The target is a gamma-glutamylcyclotransferase from Flavobacteriaceae, possibly a single domain of the protein.

Target sequence: MQYLFTYGTLQNHEIQNHVFGRRLHGSRDILEAFRFSSEKIMGRYLVVEETKNTSDQIEGVVYELQQNELAMADQYEGEAYKKIEVSLKSGKIAWVYTKA

Starting minibinder sequence: NPLAADVEGMSREELLAEADRVELLQKRPFMQIYLRYERKLREARERNGGGADPAEEAAIARELEREVRAFLAELGYVDEPFASIMIALVKGE

Predicted starting complex, target first:
């Protein structure tokens, strides 16, 4: 089981059904030392970038994923994102998609 | 294709909403088309000293249009007003 922190389209239930074949259940959490980039991918998709300031925070939802589901998320997000492992404000260790 | 909707007869507002939905559901394929287009534009502008060559950029845009139409046809969308909306969305316009 793995945690994925989300701040964008993967929070949408229709997208979840399309990508994972099920609706996910998650909890609110906070990603510290990140901010939204001023430039969106394709002018549409949010992307975050790391800062060095813990007061920079992104509110989002963390989901518990099965092992094979992380690969499904990778297929959906594509090459404009990279995935890194972070410690969330709750103390959970989670994957997050950031600017590639 | 279970994602496809019958877009013939939709209002313009409905077409825009459906195009947005289709693009979100097919995020990676459309993003790959966009990334190839963006890269070719960037390289073309670098070759021209940061300036635009209208003919070269038009050819690059036509390539994106062909790729979008081909992918939409795979999904079951053949309506030209819908394809035009999708092309604009993928270009980031």
């Amino acid at each position: 089981m793995q945690y994925l922190f989300t701040y964008g389209t993967l929070q949408n239930h229709e997208i979840q059904n399309h990508v994972f074949g099920r609706r996910l259940h998650g909890s609110r959490d906070i990603l510290e030392a990140f901010r939204f980039s001023s430039e969106k991918i394709m002018g549409r998709y949010l992307v975050v970038e790391e800062t060095k300031n813990t007061s920079d925070q992104i509110e989002g939802v963390v989901y518990e994923l099965q092992q094979n589901e992380l690969a499904m998320a990778d297929q959906y997000e594509g090459e404009a994102y990279k995935k890194i492992e972070v410690s969330l404000k709750s103390g959970k260790i989670a994957w997050v998609y950031t600017k590639a | 294709n279970p994602l496809a909707a019958d877009v013939e007869g939709m209002s313009r507002e409905e077409l825009l909403a459906e195009a947005d939905r289709v693009e979100l559901l097919q995020k990676r394929p459309f993003m790959q088309i966009y990334l190839r287009y963006e890269r070719k534009l960037r390289e073309a502008r670098e070759r021209n000293g940061g300036g635009a060559d209208p003919a070269e950029e038009a050819a690059i845009a036509r390539e994106l249009e062909r790729e979008v139409r081909a992918f939409l046809a795979e999904l079951g969308y053949v309506d030209e007003p819908f394809a035009s909306i999708m092309i604009a969305l993928v270009k980031g316009e």

All structures here were computed, and every effect on binding is a prediction drawn from the modelled interface, not a measurement.

The first design carried F30N, in the binder's second helix, where Phe30 only grazed the target's Met42. It ranked lower than the parent sequence. Asn30 grazed Met42 too, so the contacts did not account for the drop, though a small polar amide is probably a poorer neighbour for methionine than an aromatic ring.

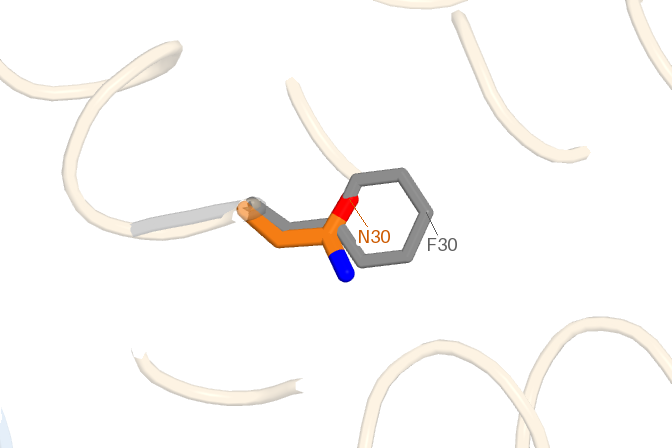
The F30N change, with no target residue near enough to draw; in the close-ups, old side chains are gray, new ones orange and target residues blue. In every panel, a dashed line is a polar contact in that particular model; a bond that most other predictions lack is treated as absent in the text.

L24V/F30H combined another change at that position with one in the first helix, where the binder's Leu24 packed against the target's Thr9 and Ile15 and made a backbone hydrogen bond to Tyr76. Computed binding went down. Val24 preserved those contacts, while His30 had no consistent partner, and the binder's Met31 picked up the target's Glu79. A polar residue at position 30 may again have been the cost, but the two changes were not separated.

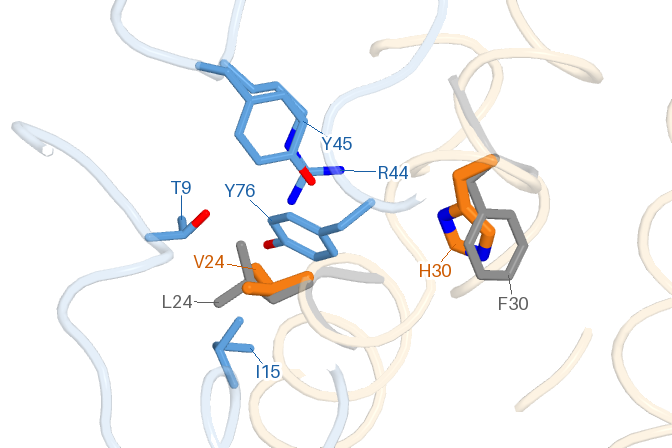
L24V/F30H, with the target's Thr9, Ile15, Arg44, Tyr45 and Tyr76.

R28V/M31N altered two residues of the second helix. The binder's Arg28 hydrogen-bonded to the target's Gln75, lay against Gln75 and Gly78 and formed a salt bridge with Glu79, while its Met31 packed on the target's Met42, Ala80 and Tyr81. This design was expected to be a much weaker binder. It had no reliably placed complex, perhaps because a polar network and a hydrophobic contact were disturbed together.

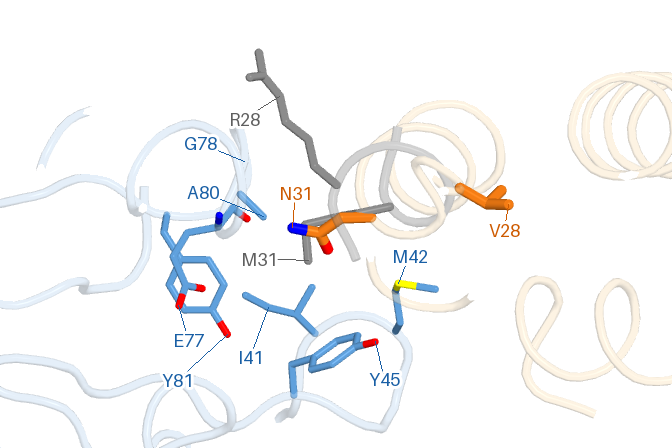
R28V/M31N laid onto the parent's pose, with the target's Ile41, Met42, Tyr45, Glu77 and Tyr81 among the residues shown.

R28Q replaced only the arginine that reached the target's Gln75, Gly78 and Glu79. Computed binding was essentially unchanged, and the parent sequence was retained. Gln28 packed on the target's Tyr76 and hydrogen-bonded to the backbone of Tyr76 and Glu77. Two other contacts went, from the binder's Met31 to the target's Ala80 and from the binder's Gln32 to the target's Glu79. The salt bridge appeared dispensable, with the new hydrogen bonds possibly compensating.

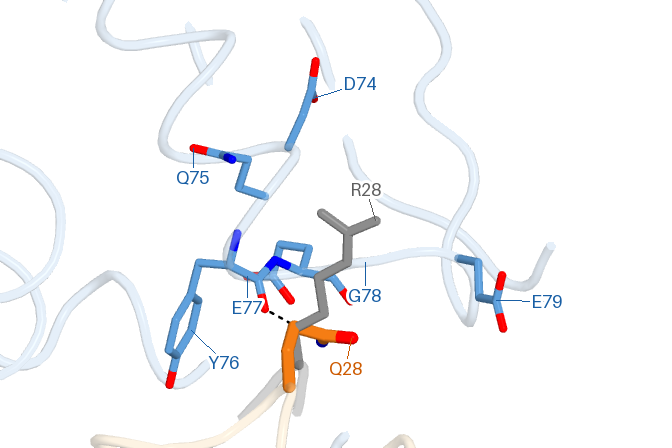
R28Q beside target residues Asp74 through Glu79.

R28V alone put a short, branched side chain in place of the same arginine. It was expected to reduce affinity sharply. Val28 packed on the target's Tyr76 without hydrogen bonding, and the binder's Leu89 gained a contact with the target's Arg44. The Met31 and Gln32 contacts lost with glutamine were lost here too, so they could not explain the difference. More likely, a branched hydrophobic group suited this polar stretch of the target poorly, and valine is also unfavourable in helices.

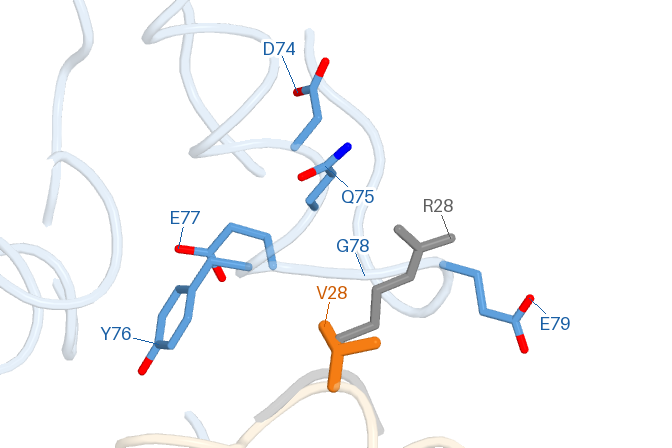
R28V beside target residues Asp74 through Glu79.

L25F enlarged a leucine in the binder's first helix that packed on the target's Glu14, Ile15 and His18, with a backbone hydrogen bond to His18. The design ranked level with the parent sequence and was not kept. Phe25 reproduced all these contacts, while the binder's Lys27 added a hydrogen bond to the target's Thr9 and its Arg28 touched the target's Tyr76. The site seemed to have room for a ring without rewarding it.

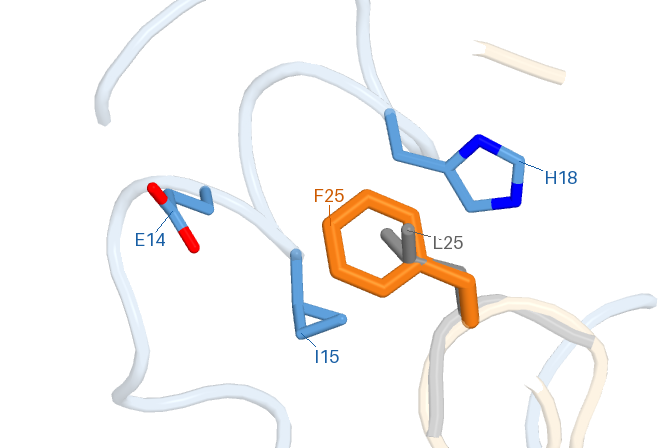
L25F with the target's Glu14, Ile15 and His18.

One helical turn earlier, R21Y replaced a binder arginine that lay against the target's Glu14 and formed a salt bridge with it. Computed binding fell steeply. The binder could no longer be placed with confidence, suggesting that this charge pair, which tyrosine cannot make, helped position the first helix.

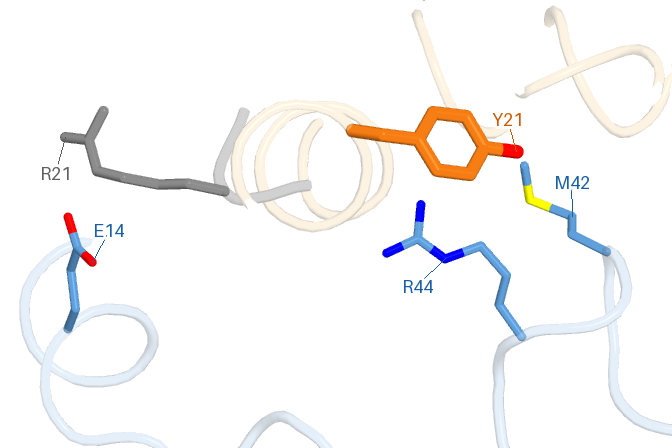
R21Y laid onto the parent's pose, with the target's Glu14, Met42 and Arg44.

Y34V shortened a tyrosine in the binder's second helix that rested on the target's Met42. The design ranked far lower. No dependable binding mode emerged, plausibly because valine lacked the reach and broad face with which an aromatic ring covers methionine.

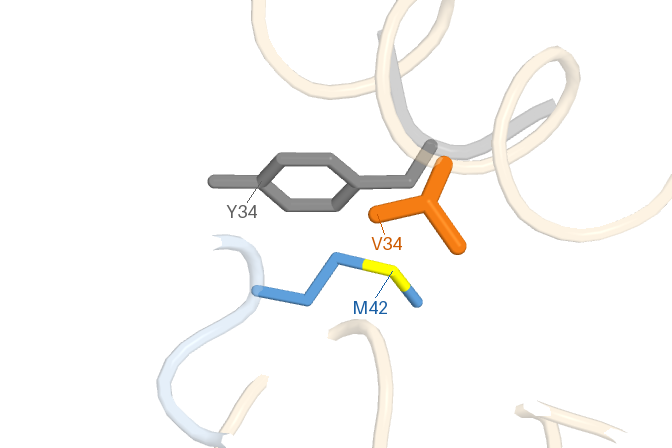
Y34V laid onto the parent's pose, with the target's Met42.

R28L/L89W changed the binder arginine paired with the target's Glu79, along with a fourth-helix leucine that only brushed the target's Met42 and Arg44. A much weaker binder was expected. Trp89 packed on Arg44, but Leu28 made only glancing contacts, and the binder's Gln32 lost its hydrogen bond to Glu79. This resembled the valine result at position 28, although the tryptophan may have contributed.

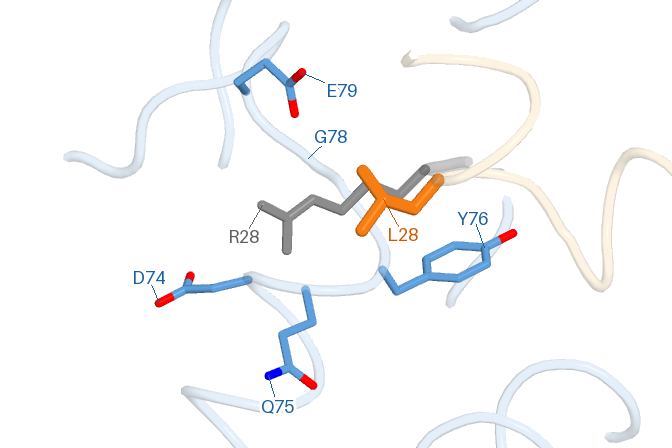
R28L with the target's Asp74, Gln75, Tyr76, Gly78 and Glu79.

In R21A/L25M, both binder residues being replaced touched the target's Glu14, Arg21 through its salt bridge and Leu25 through packing that extended to Ile15 and His18. The pair was expected to reduce affinity greatly. The complex was too uncertain to read contacts from. Given the earlier results at these positions, loss of the arginine was the likelier cause, though methionine was not tested alone.

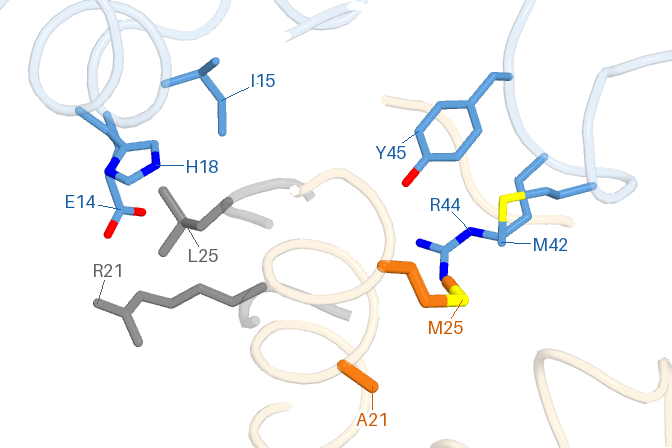
R21A/L25M laid onto the parent's pose, with the target's Glu14, Ile15, His18, Met42, Arg44 and Tyr45.

K27H addressed a lysine in the binder's second helix that ran among the target's Tyr45, Tyr76 and Tyr81 and formed a salt bridge with Glu77. Computed binding dropped a long way, leaving no trustworthy complex. Lysine offers a flexible hydrocarbon stem to aromatic rings and a charged tip to a carboxylate, and the shorter, mostly neutral histidine probably could not do both jobs.

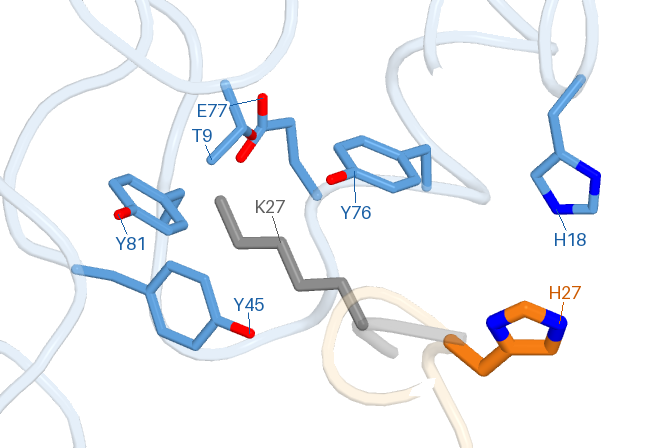
K27H laid onto the parent's pose, with the target's Thr9, His18, Tyr45, Tyr76, Glu77 and Tyr81.

K27S/L35R replaced that lysine together with the binder's Leu35, which made only faint contact with the target's Ala80. It ranked far below the parent sequence, with no convincing placement of the binder. Serine would have left the tyrosines uncovered and Glu77 unpaired, in keeping with the histidine result, but the share due to Arg35 was unknown.

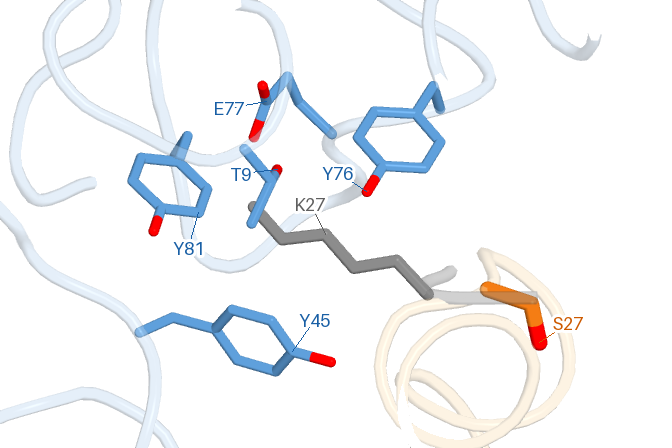
K27S laid onto the parent's pose, with the target's Thr9, Tyr45, Tyr76, Glu77 and Tyr81.

Y34W put a larger ring at the binder position resting on the target's Met42. This change was expected to enhance affinity, and the design became the parent sequence. Trp34 still packed on Met42, and the binder's Arg28 gained a contact with the target's Tyr76. With valine far below tyrosine and tryptophan above it, the site appeared to reward a broad aromatic surface over the methionine.

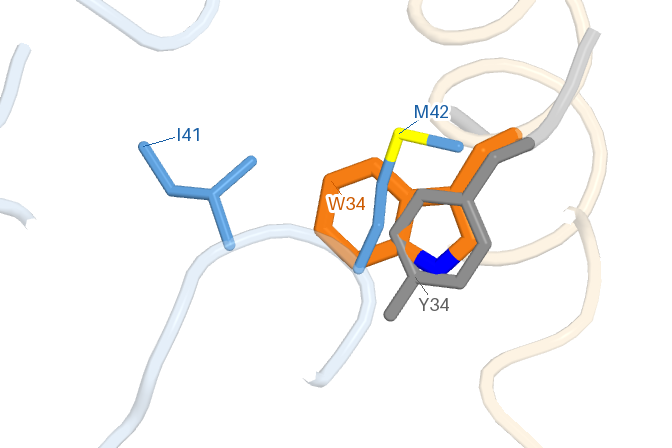
Y34W with the target's Ile41 and Met42.

E23A/M31V was built on that background. In the first helix, the binder's Glu23 packed and formed a salt bridge with the target's Arg44 and hydrogen-bonded to Tyr45. Its Met31 touched the target's Met42, Glu77, Gly78, Ala80 and Tyr81. Computed binding went up, and both changes were carried into the new parent sequence. Ala23 made a backbone hydrogen bond to Tyr45, and Val31 packed on Ile41 and Tyr45. The binder's Phe30 now packed on Met42, its Leu24 traded the target's Tyr45 for Ile15, and its Arg28 let go of the target's Gln75 and the Tyr76 backbone. Smaller side chains may have let the helices settle more snugly against the target's hydrophobic residues, though neither change could be credited alone.

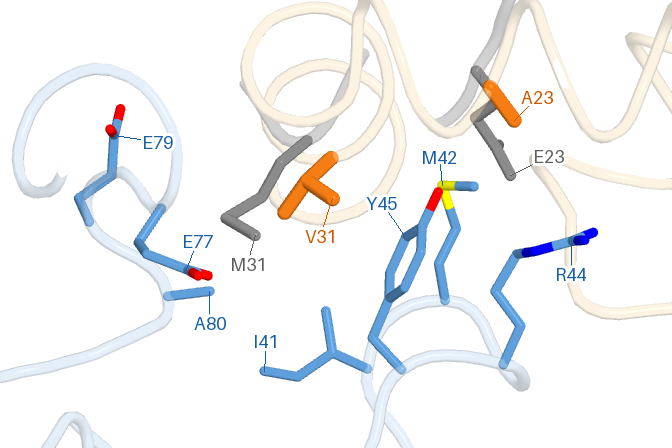
E23A/M31V with the target's Ile41, Met42, Arg44, Tyr45, Glu77, Glu79 and Ala80.

L24A/R28A trimmed two more binder side chains: Leu24, which packed on the target's Thr9 and Ile15, and Arg28, which lay on the target's Gly78 and paired with Glu79. The ranking hardly moved, and the parent sequence stood. Ala24 made backbone hydrogen bonds to the target's Tyr45 and Tyr76, and Ala28 made a backbone-to-backbone bond with Tyr76. These may have offset the lost side-chain contacts. Since alanine was tolerated in this pairing, the earlier trouble at position 28 more likely reflected hydrophobic bulk than missing charge.

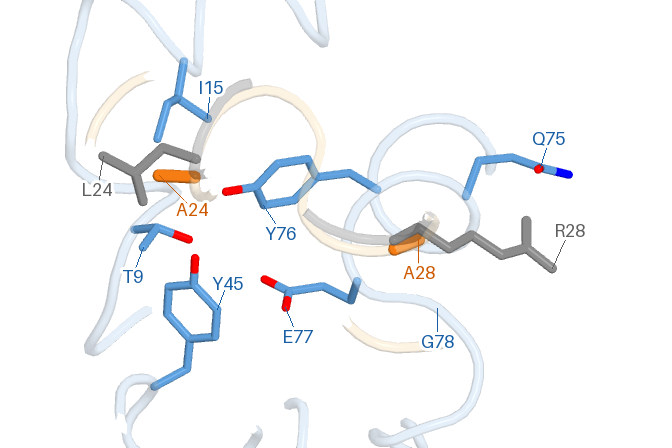
L24A/R28A with the target's Thr9, Ile15, Tyr45 and Gln75 through Gly78.

L3E/L35H exchanged two binder leucines for polar residues. Leu3, in a loop, just reached the target's His18, and Leu35 by now packed on the target's Ala80. The design was expected to be a far weaker binder. Neither new residue held a lasting contact, the binder shifted on the target, and its Gln32 stopped packing on the target's Glu79. Losing hydrophobic cover over Ala80 could have contributed, but so could the new charge at position 3.

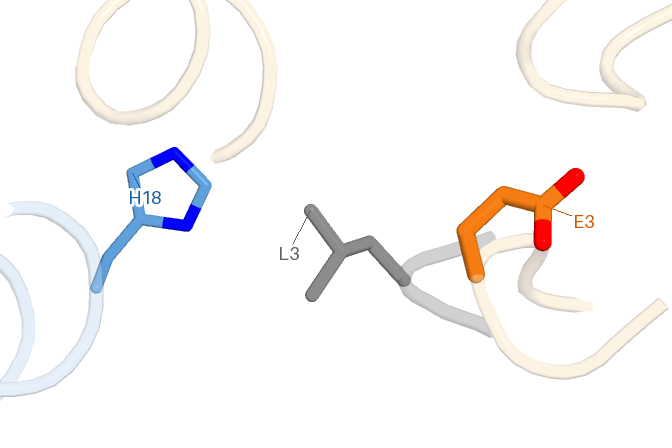
L3E with the target's His18.

A23G/V31Y changed the binder's Ala23, whose backbone bonded to the target's Tyr45, and its Val31, which packed on the target's Ile41 and Tyr45. Computed binding went down severely, and no credible complex was found. Glycine may have loosened the first helix, tyrosine may have been too large for the space valine occupied, or both.

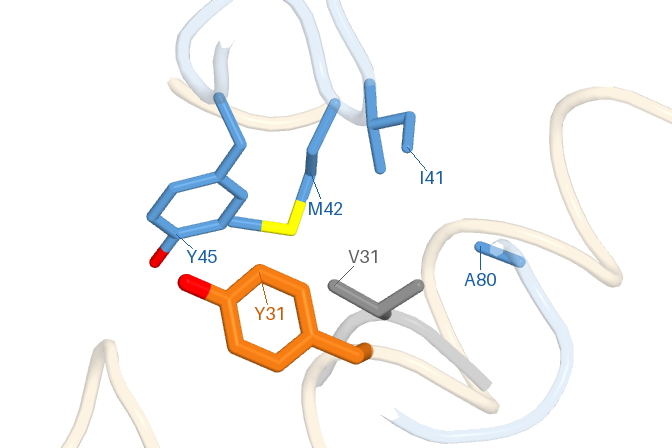
V31Y laid onto the parent's pose, with the target's Ile41, Met42, Tyr45 and Ala80.

The best design overall was therefore E23A/M31V/Y34W, which ranked far higher than the starting sequence and had a confidently predicted interface.

Final sequence: NPLAADVEGMSREELLAEADRVALLQKRPFVQIWLRYERKLREARERNGGGADPAEEAAIARELEREVRAFLAELGYVDEPFASIMIALVKGE

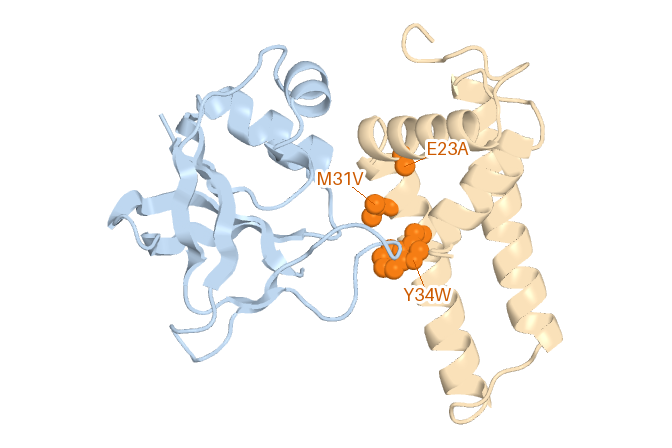
The final complex, with the target pale blue, the binder pale orange and side chains that differ from the start as orange spheres.

Against this target, the predictions favored a binder that combined two charge pairs with hydrophobic packing. Binder position 21 was best left as arginine, facing the target's Glu14, and position 27 as lysine, lying along the target's Tyr45 and Tyr76 to reach Glu77. The target's Ile41 and Met42 called for nonpolar cover, supplied by tryptophan at binder position 34, phenylalanine at 30 and a compact valine at 31, which was favored together with alanine at 23. Binder leucines at 24, 25 and 35 completed the packing, against the target's Thr9, Ile15, His18 and Ala80, with some latitude at the first two. Position 28 accepted arginine, glutamine or, alongside Ala24, alanine, so its salt bridge seemed optional.

The predictions argued against removing the positive charge at binder position 21 or 27, shrinking the ring at 34 to valine, making 30 polar, or placing a branched hydrophobic residue at 28. Glycine at 23, tyrosine at 31 and polar residues at 3, 31 or 35 also looked risky, though each was tried only alongside another change.